# Variants of a minibinder against a carrier domain-containing protein

The starting design was an 88-residue helical minibinder, modelled against a carrier domain-containing protein from Pseudomonadota. It sat with its second and third helices on the target and its fourth contributing a smaller contact.

Target sequence: MMSSEVKDVIDRVIRKIAEERSLSLPALKGDTEVVDELGFSSMMVAGLIANLEEEFGVDPFQDEDVMITDIRTIKHLCDVYVSCLARSR

Starting binder: SKIERLKELLEIAESGGGDPEEVAREIEEVIWYAVEYAIILNRRAYGEAGARSAKSFIKKASEEPGATIVDFGRALYEFIKKAEEVLQ

Predicted complex (target, then binder):
């Protein structure tokens, strides 16, 4: 899957979660910080990761070397899934 | 352990002790470990089906209307303890 396709999926899920919480979003850029700029709580981030596993069919965080706490930006999240999808194919 | 710390924080929050904002922030700091642990624990117990069940539980708990971080943390803690009992 192309990295642009991965970002499109991540953006869609972010917007879905934000809409469920009536949260206004800034522009979703690669350097946009998920917690600090989107205002996502830890609970919302947990939901985001769970939704992304459903969307992509992979779980990049099953290895103890890749921790959810290492995620800061949309780009970092994209990179993690792109790498995981490349390994699964 | 971070799971024991989560239990302590939940008890403080539920009793009305401490500074509510600080307790909530401390719960948020440990919650990531608890999320990962729940998934790993269930994968070890039941394979990929267990990991998917844990992720489904986490998704549903995170989407619960009106849930606070304390509510989410409590649900996650109980889920972890149940899984630990099954592994014994």
């Amino acid at each position: 899957m192309m990295s642009s396709e991965v970002k499109d999926v991540i953006d869609r899920v972010i917007r879905k979660i934000a809409e469920e919480r009536s949260l206004s979003l800034p522009a979703l850029k690669g350097d946009t910080e998920v917690v600090d700029e989107l205002g996502f709580s830890s609970m919302m981030v947990a939901g985001l990761i769970a939704n992304l596993e459903e969307e992509f069919g992979v779980d990049p965080f099953q290895d103890e070397d890749v921790m959810i706490t290492d995620i800061r930006t949309i780009k970092h999240l994209c990179d993690v899934y792109v790498s995981c999808l490349a390994r699964s194919r | 352990s971070k799971i024991e710390r989560l239990k302590e924080l939940l008890e403080i929050a539920e009793s009305g002790g401490g500074d509510p904002e600080e307790v909530a922030r401390e719960i948020e700091e440990v919650i990531w470990y608890a999320v990962e642990y729940a998934i790993i624990l269930n994968r070890r117990a039941y394979g990929e089906a267990g990991a998917r069940s844990a992720k489904s539980f986490i998704k549903k708990a995170s989407e619960e209307p009106g849930a606070t971080i304390v509510d989410f943390g409590r649900a996650l803690y109980e889920f972890i303890k149940k899984a630990e009992e099954v592994l014994q």

Binder Trp32, Ala67 and Phe72 covered a largely nonpolar patch formed by target Ser42, Met43, Val45, Ala46 and Ile68, and binder Glu28 hydrogen-bonded to that serine. The third helix faced a more charged surface. All structures and binding outcomes here are predictions from a modelled interface, not measurements. Each variant was made from and compared with the reference, the best design up to that point.

## The third helix and surrounding contacts

The first variant put phenylalanine in place of Ser62, a third-helix residue whose backbone hydrogen-bonded to target Arg21. This was predicted to be detrimental to binding. No reliable pose emerged, but the ring may have been too large for the site.

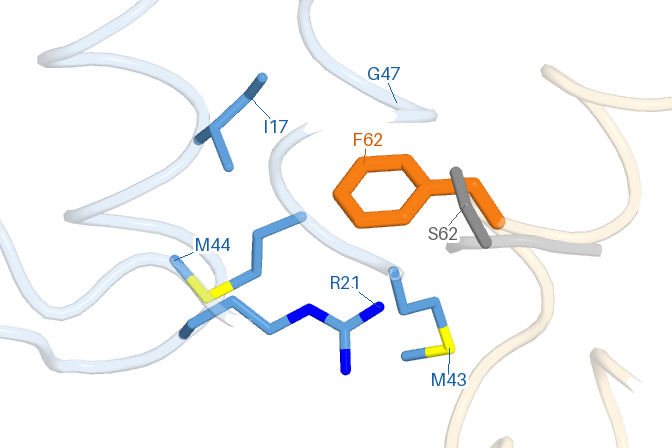
Phenylalanine (orange) in place of binder Ser62 (gray), with target residues including Arg21, Met43 and Gly47 in blue. Dashes in these pictures mark polar contacts in a single prediction; the discussion ignores those that don't recur across predictions.

Next came histidine in place of Lys59, which lay against target Ala50, Asn51 and Glu54. The calculation placed it below the reference and left its contacts uncertain. Histidine probably lacked the reach and flexibility to follow that surface.

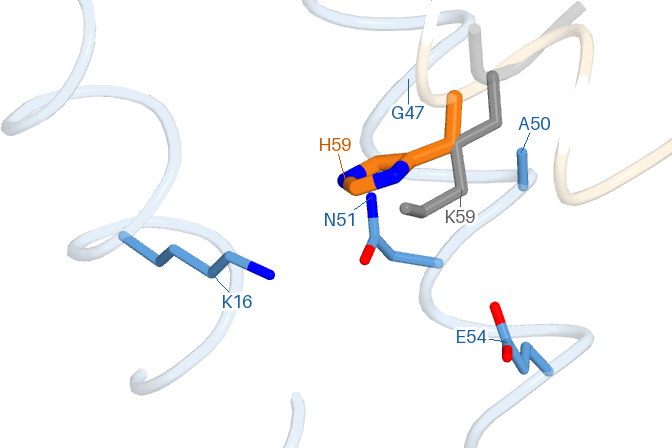
Histidine in place of binder Lys59, near target Ala50, Asn51 and Glu54.

On the fourth helix, leucine went in place of Phe72, which rested on target Met43 and Ala46. The interface was predicted to weaken. Lost coverage of that patch is plausible, though there was no dependable pose to check.

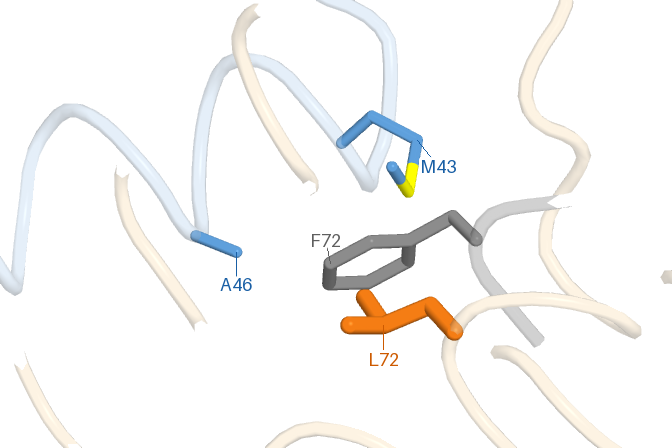
Leucine in place of binder Phe72, beside target Met43 and Ala46.

Glu36, on the binder's second helix, only grazed target Phe61, Met67 and Ile68. With leucine in its place, the design was expected to bind worse. Its placement was unclear, but a nonpolar side chain could have offered no hydrogen bonds to the nearby target loop.

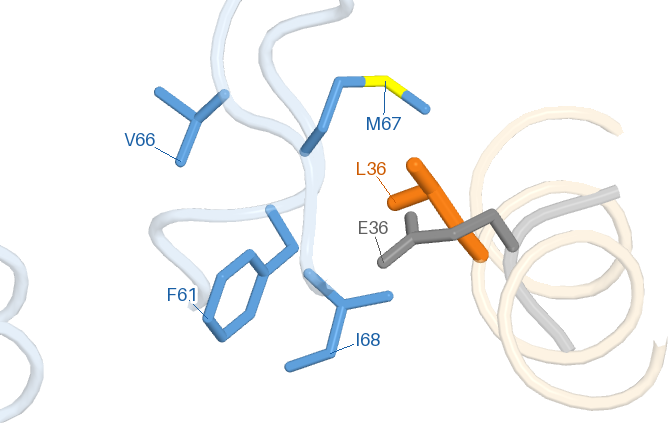
Leucine in place of binder Glu36, near target Phe61, Met67 and Ile68.

Glutamate in place of Ser62, the backbone partner of target Arg21, was judged likely to harm binding. The model did not settle on a pose. A favorable charge apparently was not enough, and size may again have been the difficulty.

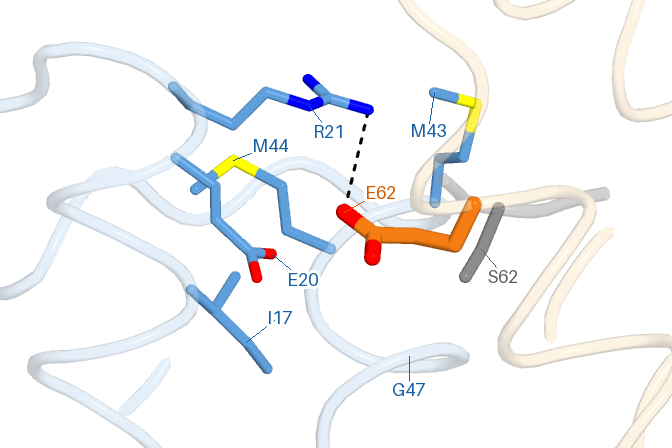
Glutamate in place of binder Ser62, near target Glu20, Arg21 and Gly47.

## The periphery

Tryptophan went in place of Thr68, a binder loop residue that just brushed target Met43. The prediction put it below the reference. Without a trustworthy structure, the contacts offered no explanation.

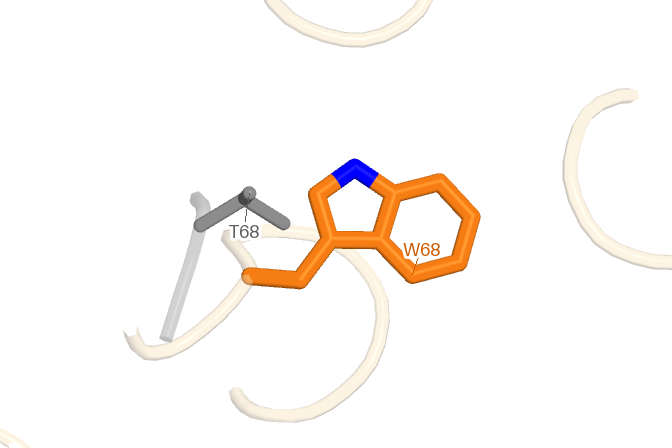
Tryptophan in place of binder Thr68, with no target residue close enough to draw.

Val23, on the binder's second helix, had no consistent contact with the target. With tyrosine in its place, the computed interface became neither stronger nor weaker. The pose was uncertain, but the result fitted a position outside the interface. Valine was kept.

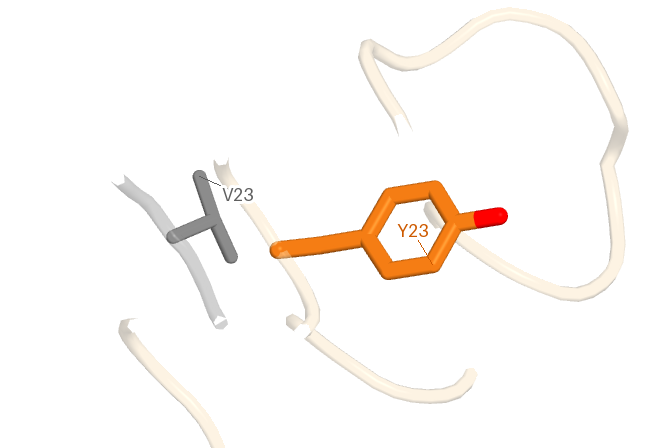
Tyrosine in place of binder Val23, with no target residue within drawing range.

## The charged face

Glutamate in place of Lys55 reversed a third-helix charge that formed salt bridges with target Glu53 and Asp59. The variant was predicted to bind about the same and was not retained. Glu55 still leaned on target Glu53, now close to like charges there and at Asp59. Elsewhere, binder Ile58 gained contact with target Ala46, while binder Glu28 lost its hydrogen bond. The lysine's salt bridges were perhaps worth little overall.

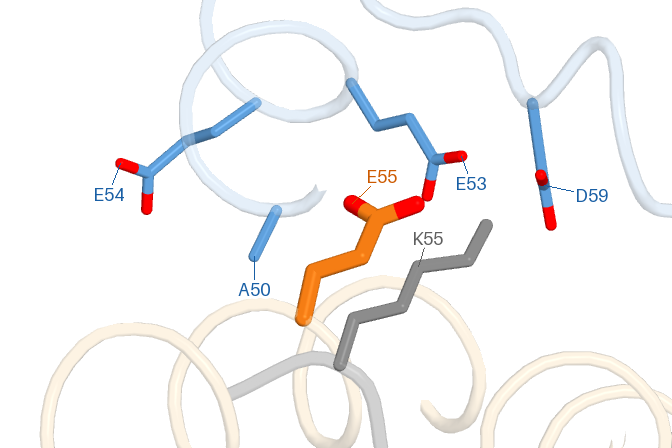
Glutamate in place of binder Lys55, facing target Glu53 and Asp59.

Leucine in place of Glu63 removed a binder charge that sat near the like-charged target Glu20. The mutation was expected to impair binding. It gave no secure pose, and the original contacts did not explain why removing an apparent repulsion should hurt.

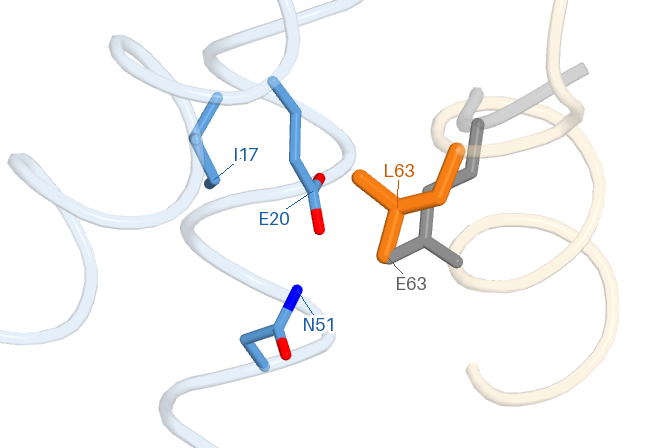
Leucine in place of binder Glu63, near target Ile17, Glu20 and Asn51.

Asparagine in place of Lys59 shortened the side chain lying across target Ala50, Asn51 and Glu54. Modelling ranked it beneath the reference. Its contacts could not be assigned, but polarity alone seemed no substitute for lysine.

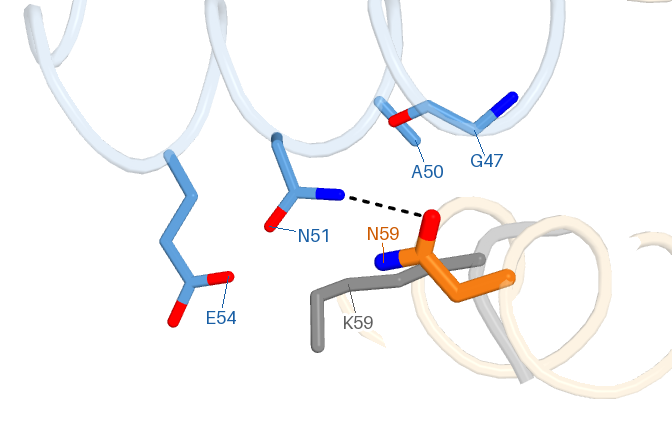
Asparagine in place of binder Lys59, beside target Ala50, Asn51 and Glu54.

Leucine in place of Lys59 offered the same target residues a hydrophobic group. The predicted interface was weaker, again without a convincing pose. Together with histidine and asparagine, this suggested a need for lysine's length, its positive charge, or both.

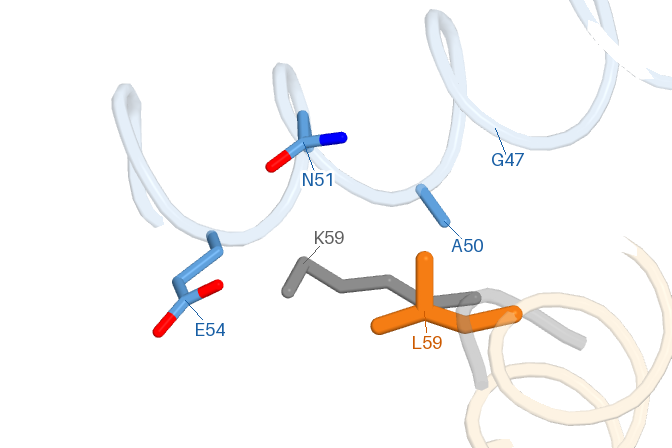
Leucine in place of binder Lys59, beside target Ala50, Asn51 and Glu54.

## The target loop and adjoining helices

With the starting design still the reference, glutamine went in place of Glu36, which had only light contact with target Phe61, Met67 and Ile68. This variant was predicted to bind far better and became the reference. Gln36 packed against those residues and hydrogen-bonded to the backbone of target Phe61, Asp63, Val66 and Ile68. Binder Glu28 and Ile31 also gained contacts around target Ser42. An amide can both donate and accept hydrogen bonds, whereas a carboxylate only accepts and leucine's side chain does neither, which probably explains the preference.

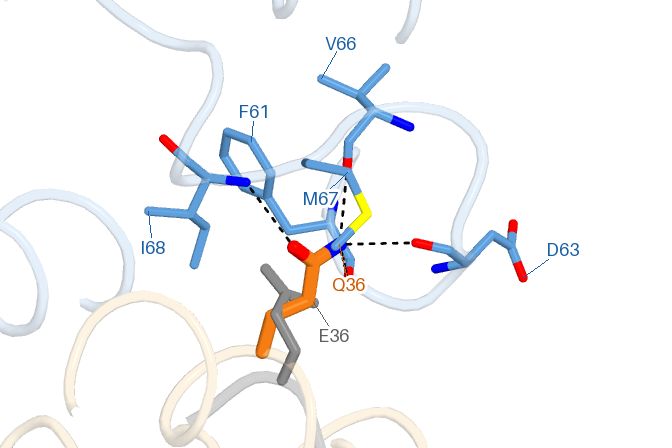
Glutamine in place of binder Glu36, among target Phe61, Asp63, Val66, Met67 and Ile68.

On that background, asparagine went in place of Glu63, still close to target Glu20. This was predicted to be highly detrimental, and the binder could not be placed reliably. Both polar and nonpolar replacements had now fared worse than glutamate, for reasons the contacts did not reveal.

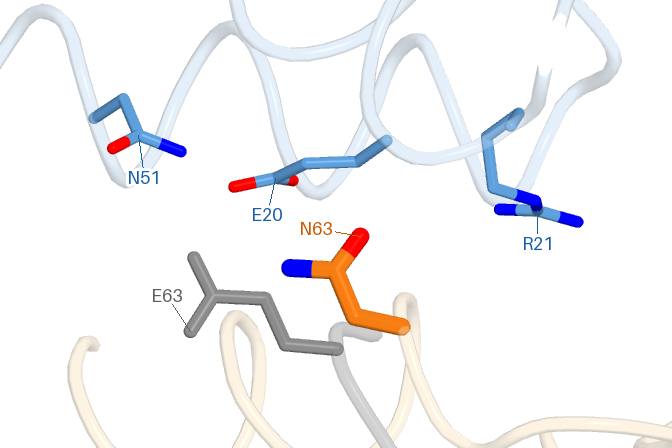
Asparagine in place of binder Glu63, near target Glu20, Arg21 and Asn51.

Tyrosine then went in place of Lys55, which paired with target Glu53 and Asp59 and now also hydrogen-bonded to target Gln62. The calculation put it far above the reference, and it was carried forward with Gln36. Tyr55 lay against target Ile49, Ala50, Glu53 and Asp59, hydrogen-bonding to the last. Binder Arg43, Arg52 and Lys59 gained salt bridges to target Asp59, Glu53 and Glu54, respectively. The ring likely added nonpolar burial while its neighbors satisfied the acidic groups, outweighing some lost contacts around target Ser42.

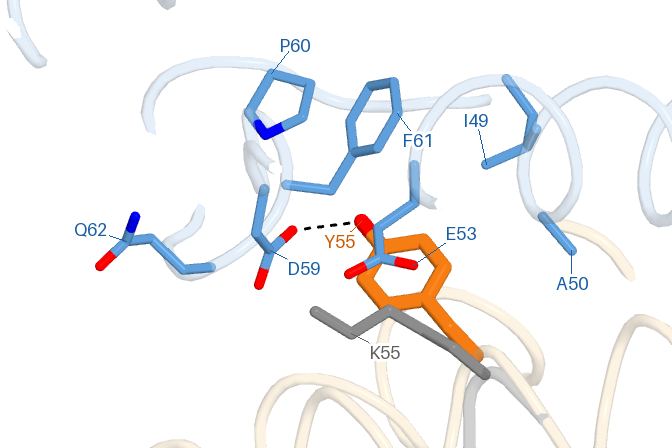
Tyrosine in place of binder Lys55, with target Ile49, Ala50, Glu53 and Asp59.

Aspartate went in place of Ser62, whose backbone still bonded to target Arg21. The modelled interface became much weaker. Asp62 did form a salt bridge with that arginine and touched target Gly47, but binder Tyr55 lost contact with target Ala46's helical neighbor Ala50. As with phenylalanine and glutamate, a group larger than serine may have disturbed how the helix sat.

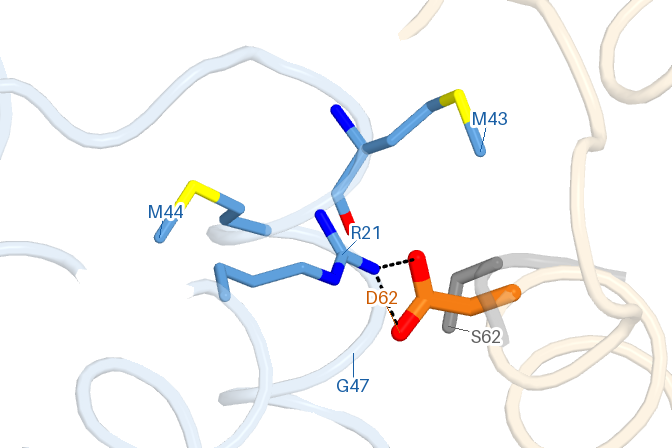
Aspartate in place of binder Ser62, near target Arg21 and Gly47.

## The nonpolar patch

Glutamine went in place of Phe72, which covered target Met43 and Ala46. The variant was expected to bind no differently, so phenylalanine stayed. Gln72 kept only the methionine contact, while binder Ile31 gained contact with target Ser42 and Met43. Leucine had been unfavorable here, but in the starting design; the interface with Gln36 and Tyr55 may have depended less on this position.

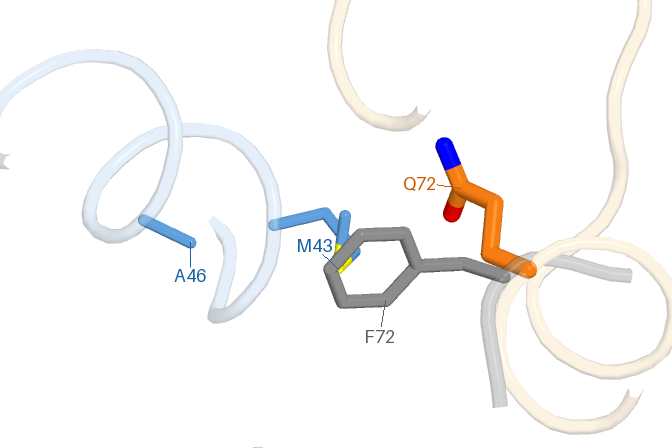
Glutamine in place of binder Phe72, beside target Met43 and Ala46.

Asparagine in place of Ile58, a third-helix residue resting on target Ala46, was predicted to be neutral and was not adopted. Asn58 scarcely reached target Ala46 and Ala50. New contacts from the binder's second helix to target Ser41 and Ser42 may have compensated.

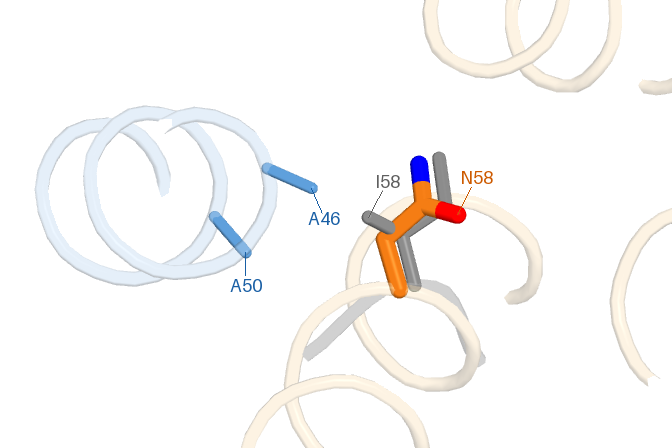
Asparagine in place of binder Ile58, near target Ala46 and Ala50.

Leucine went in place of Trp32, which in this reference touched target Val35, Ser42, Val45, Ile68 and Thr69. The prediction ranked it above the reference, and the mutation was kept. Leu32 gave up target Val35 and Thr69, retained the rest and added Ala46. Binder Tyr33 now reached target Met67, binder Ile58 reached target Ala50, and the backbone of binder Glu28 bonded to target Ser42. The smaller hydrophobe probably let its neighbors settle closer.

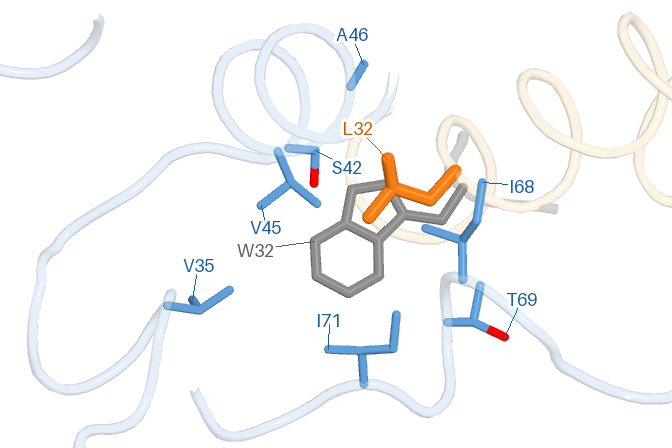
Leucine in place of binder Trp32, among target Ser42, Val45, Ala46 and Ile68.

Methionine went in place of Ile58, now in contact with target Ala46 and Ala50. The computed interface was about as strong as before, and isoleucine remained. Met58 only skimmed those alanines, suggesting, as asparagine had, that close packing here contributed little.

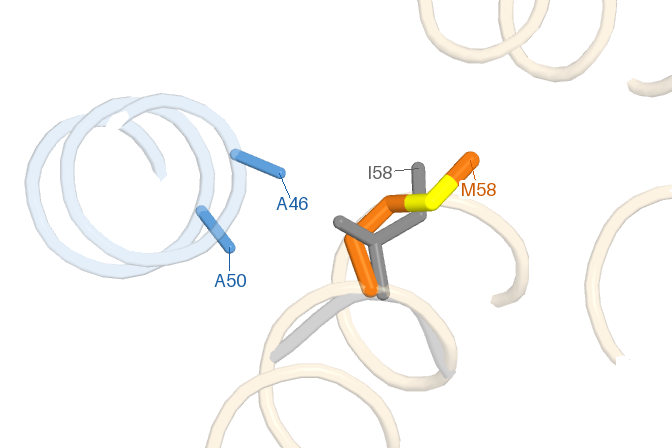
Methionine in place of binder Ile58, near target Ala46 and Ala50.

## The interface as a whole

The best design carried leucine in place of Trp32, glutamine in place of Glu36 and tyrosine in place of Lys55. Its interface was modelled with confidence, and it was predicted to bind far better than the start.

Final binder: SKIERLKELLEIAESGGGDPEEVAREIEEVILYAVQYAIILNRRAYGEAGARSAYSFIKKASEEPGATIVDFGRALYEFIKKAEEVLQ

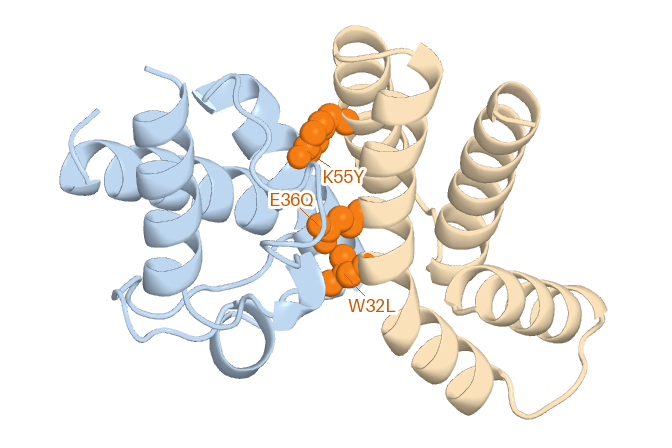
The final complex, with the target pale blue, the binder pale orange and the mutated side chains as orange spheres.

Above all, the predictions favored an amide at binder position 36 to engage the target backbone between Phe61 and Ile68, and a hydrogen-bonding aromatic at binder position 55 to cover target Ile49 and Ala50 while reaching Asp59. At binder position 32, they preferred a compact hydrophobe against target Val45, Ala46 and Ile68.

On the binder's third helix, they favored keeping the long, positive Lys59, the small Ser62 and the acidic Glu63. Binder position 58 was tolerant, while position 72 gave mixed results on different backgrounds. The models argued against leucine at binder position 36, tryptophan at 68 and larger groups at 62. They also cautioned against designing by charge pairing alone: both adding a salt bridge to target Arg21 and removing a like charge beside target Glu20 came with weaker predicted binding.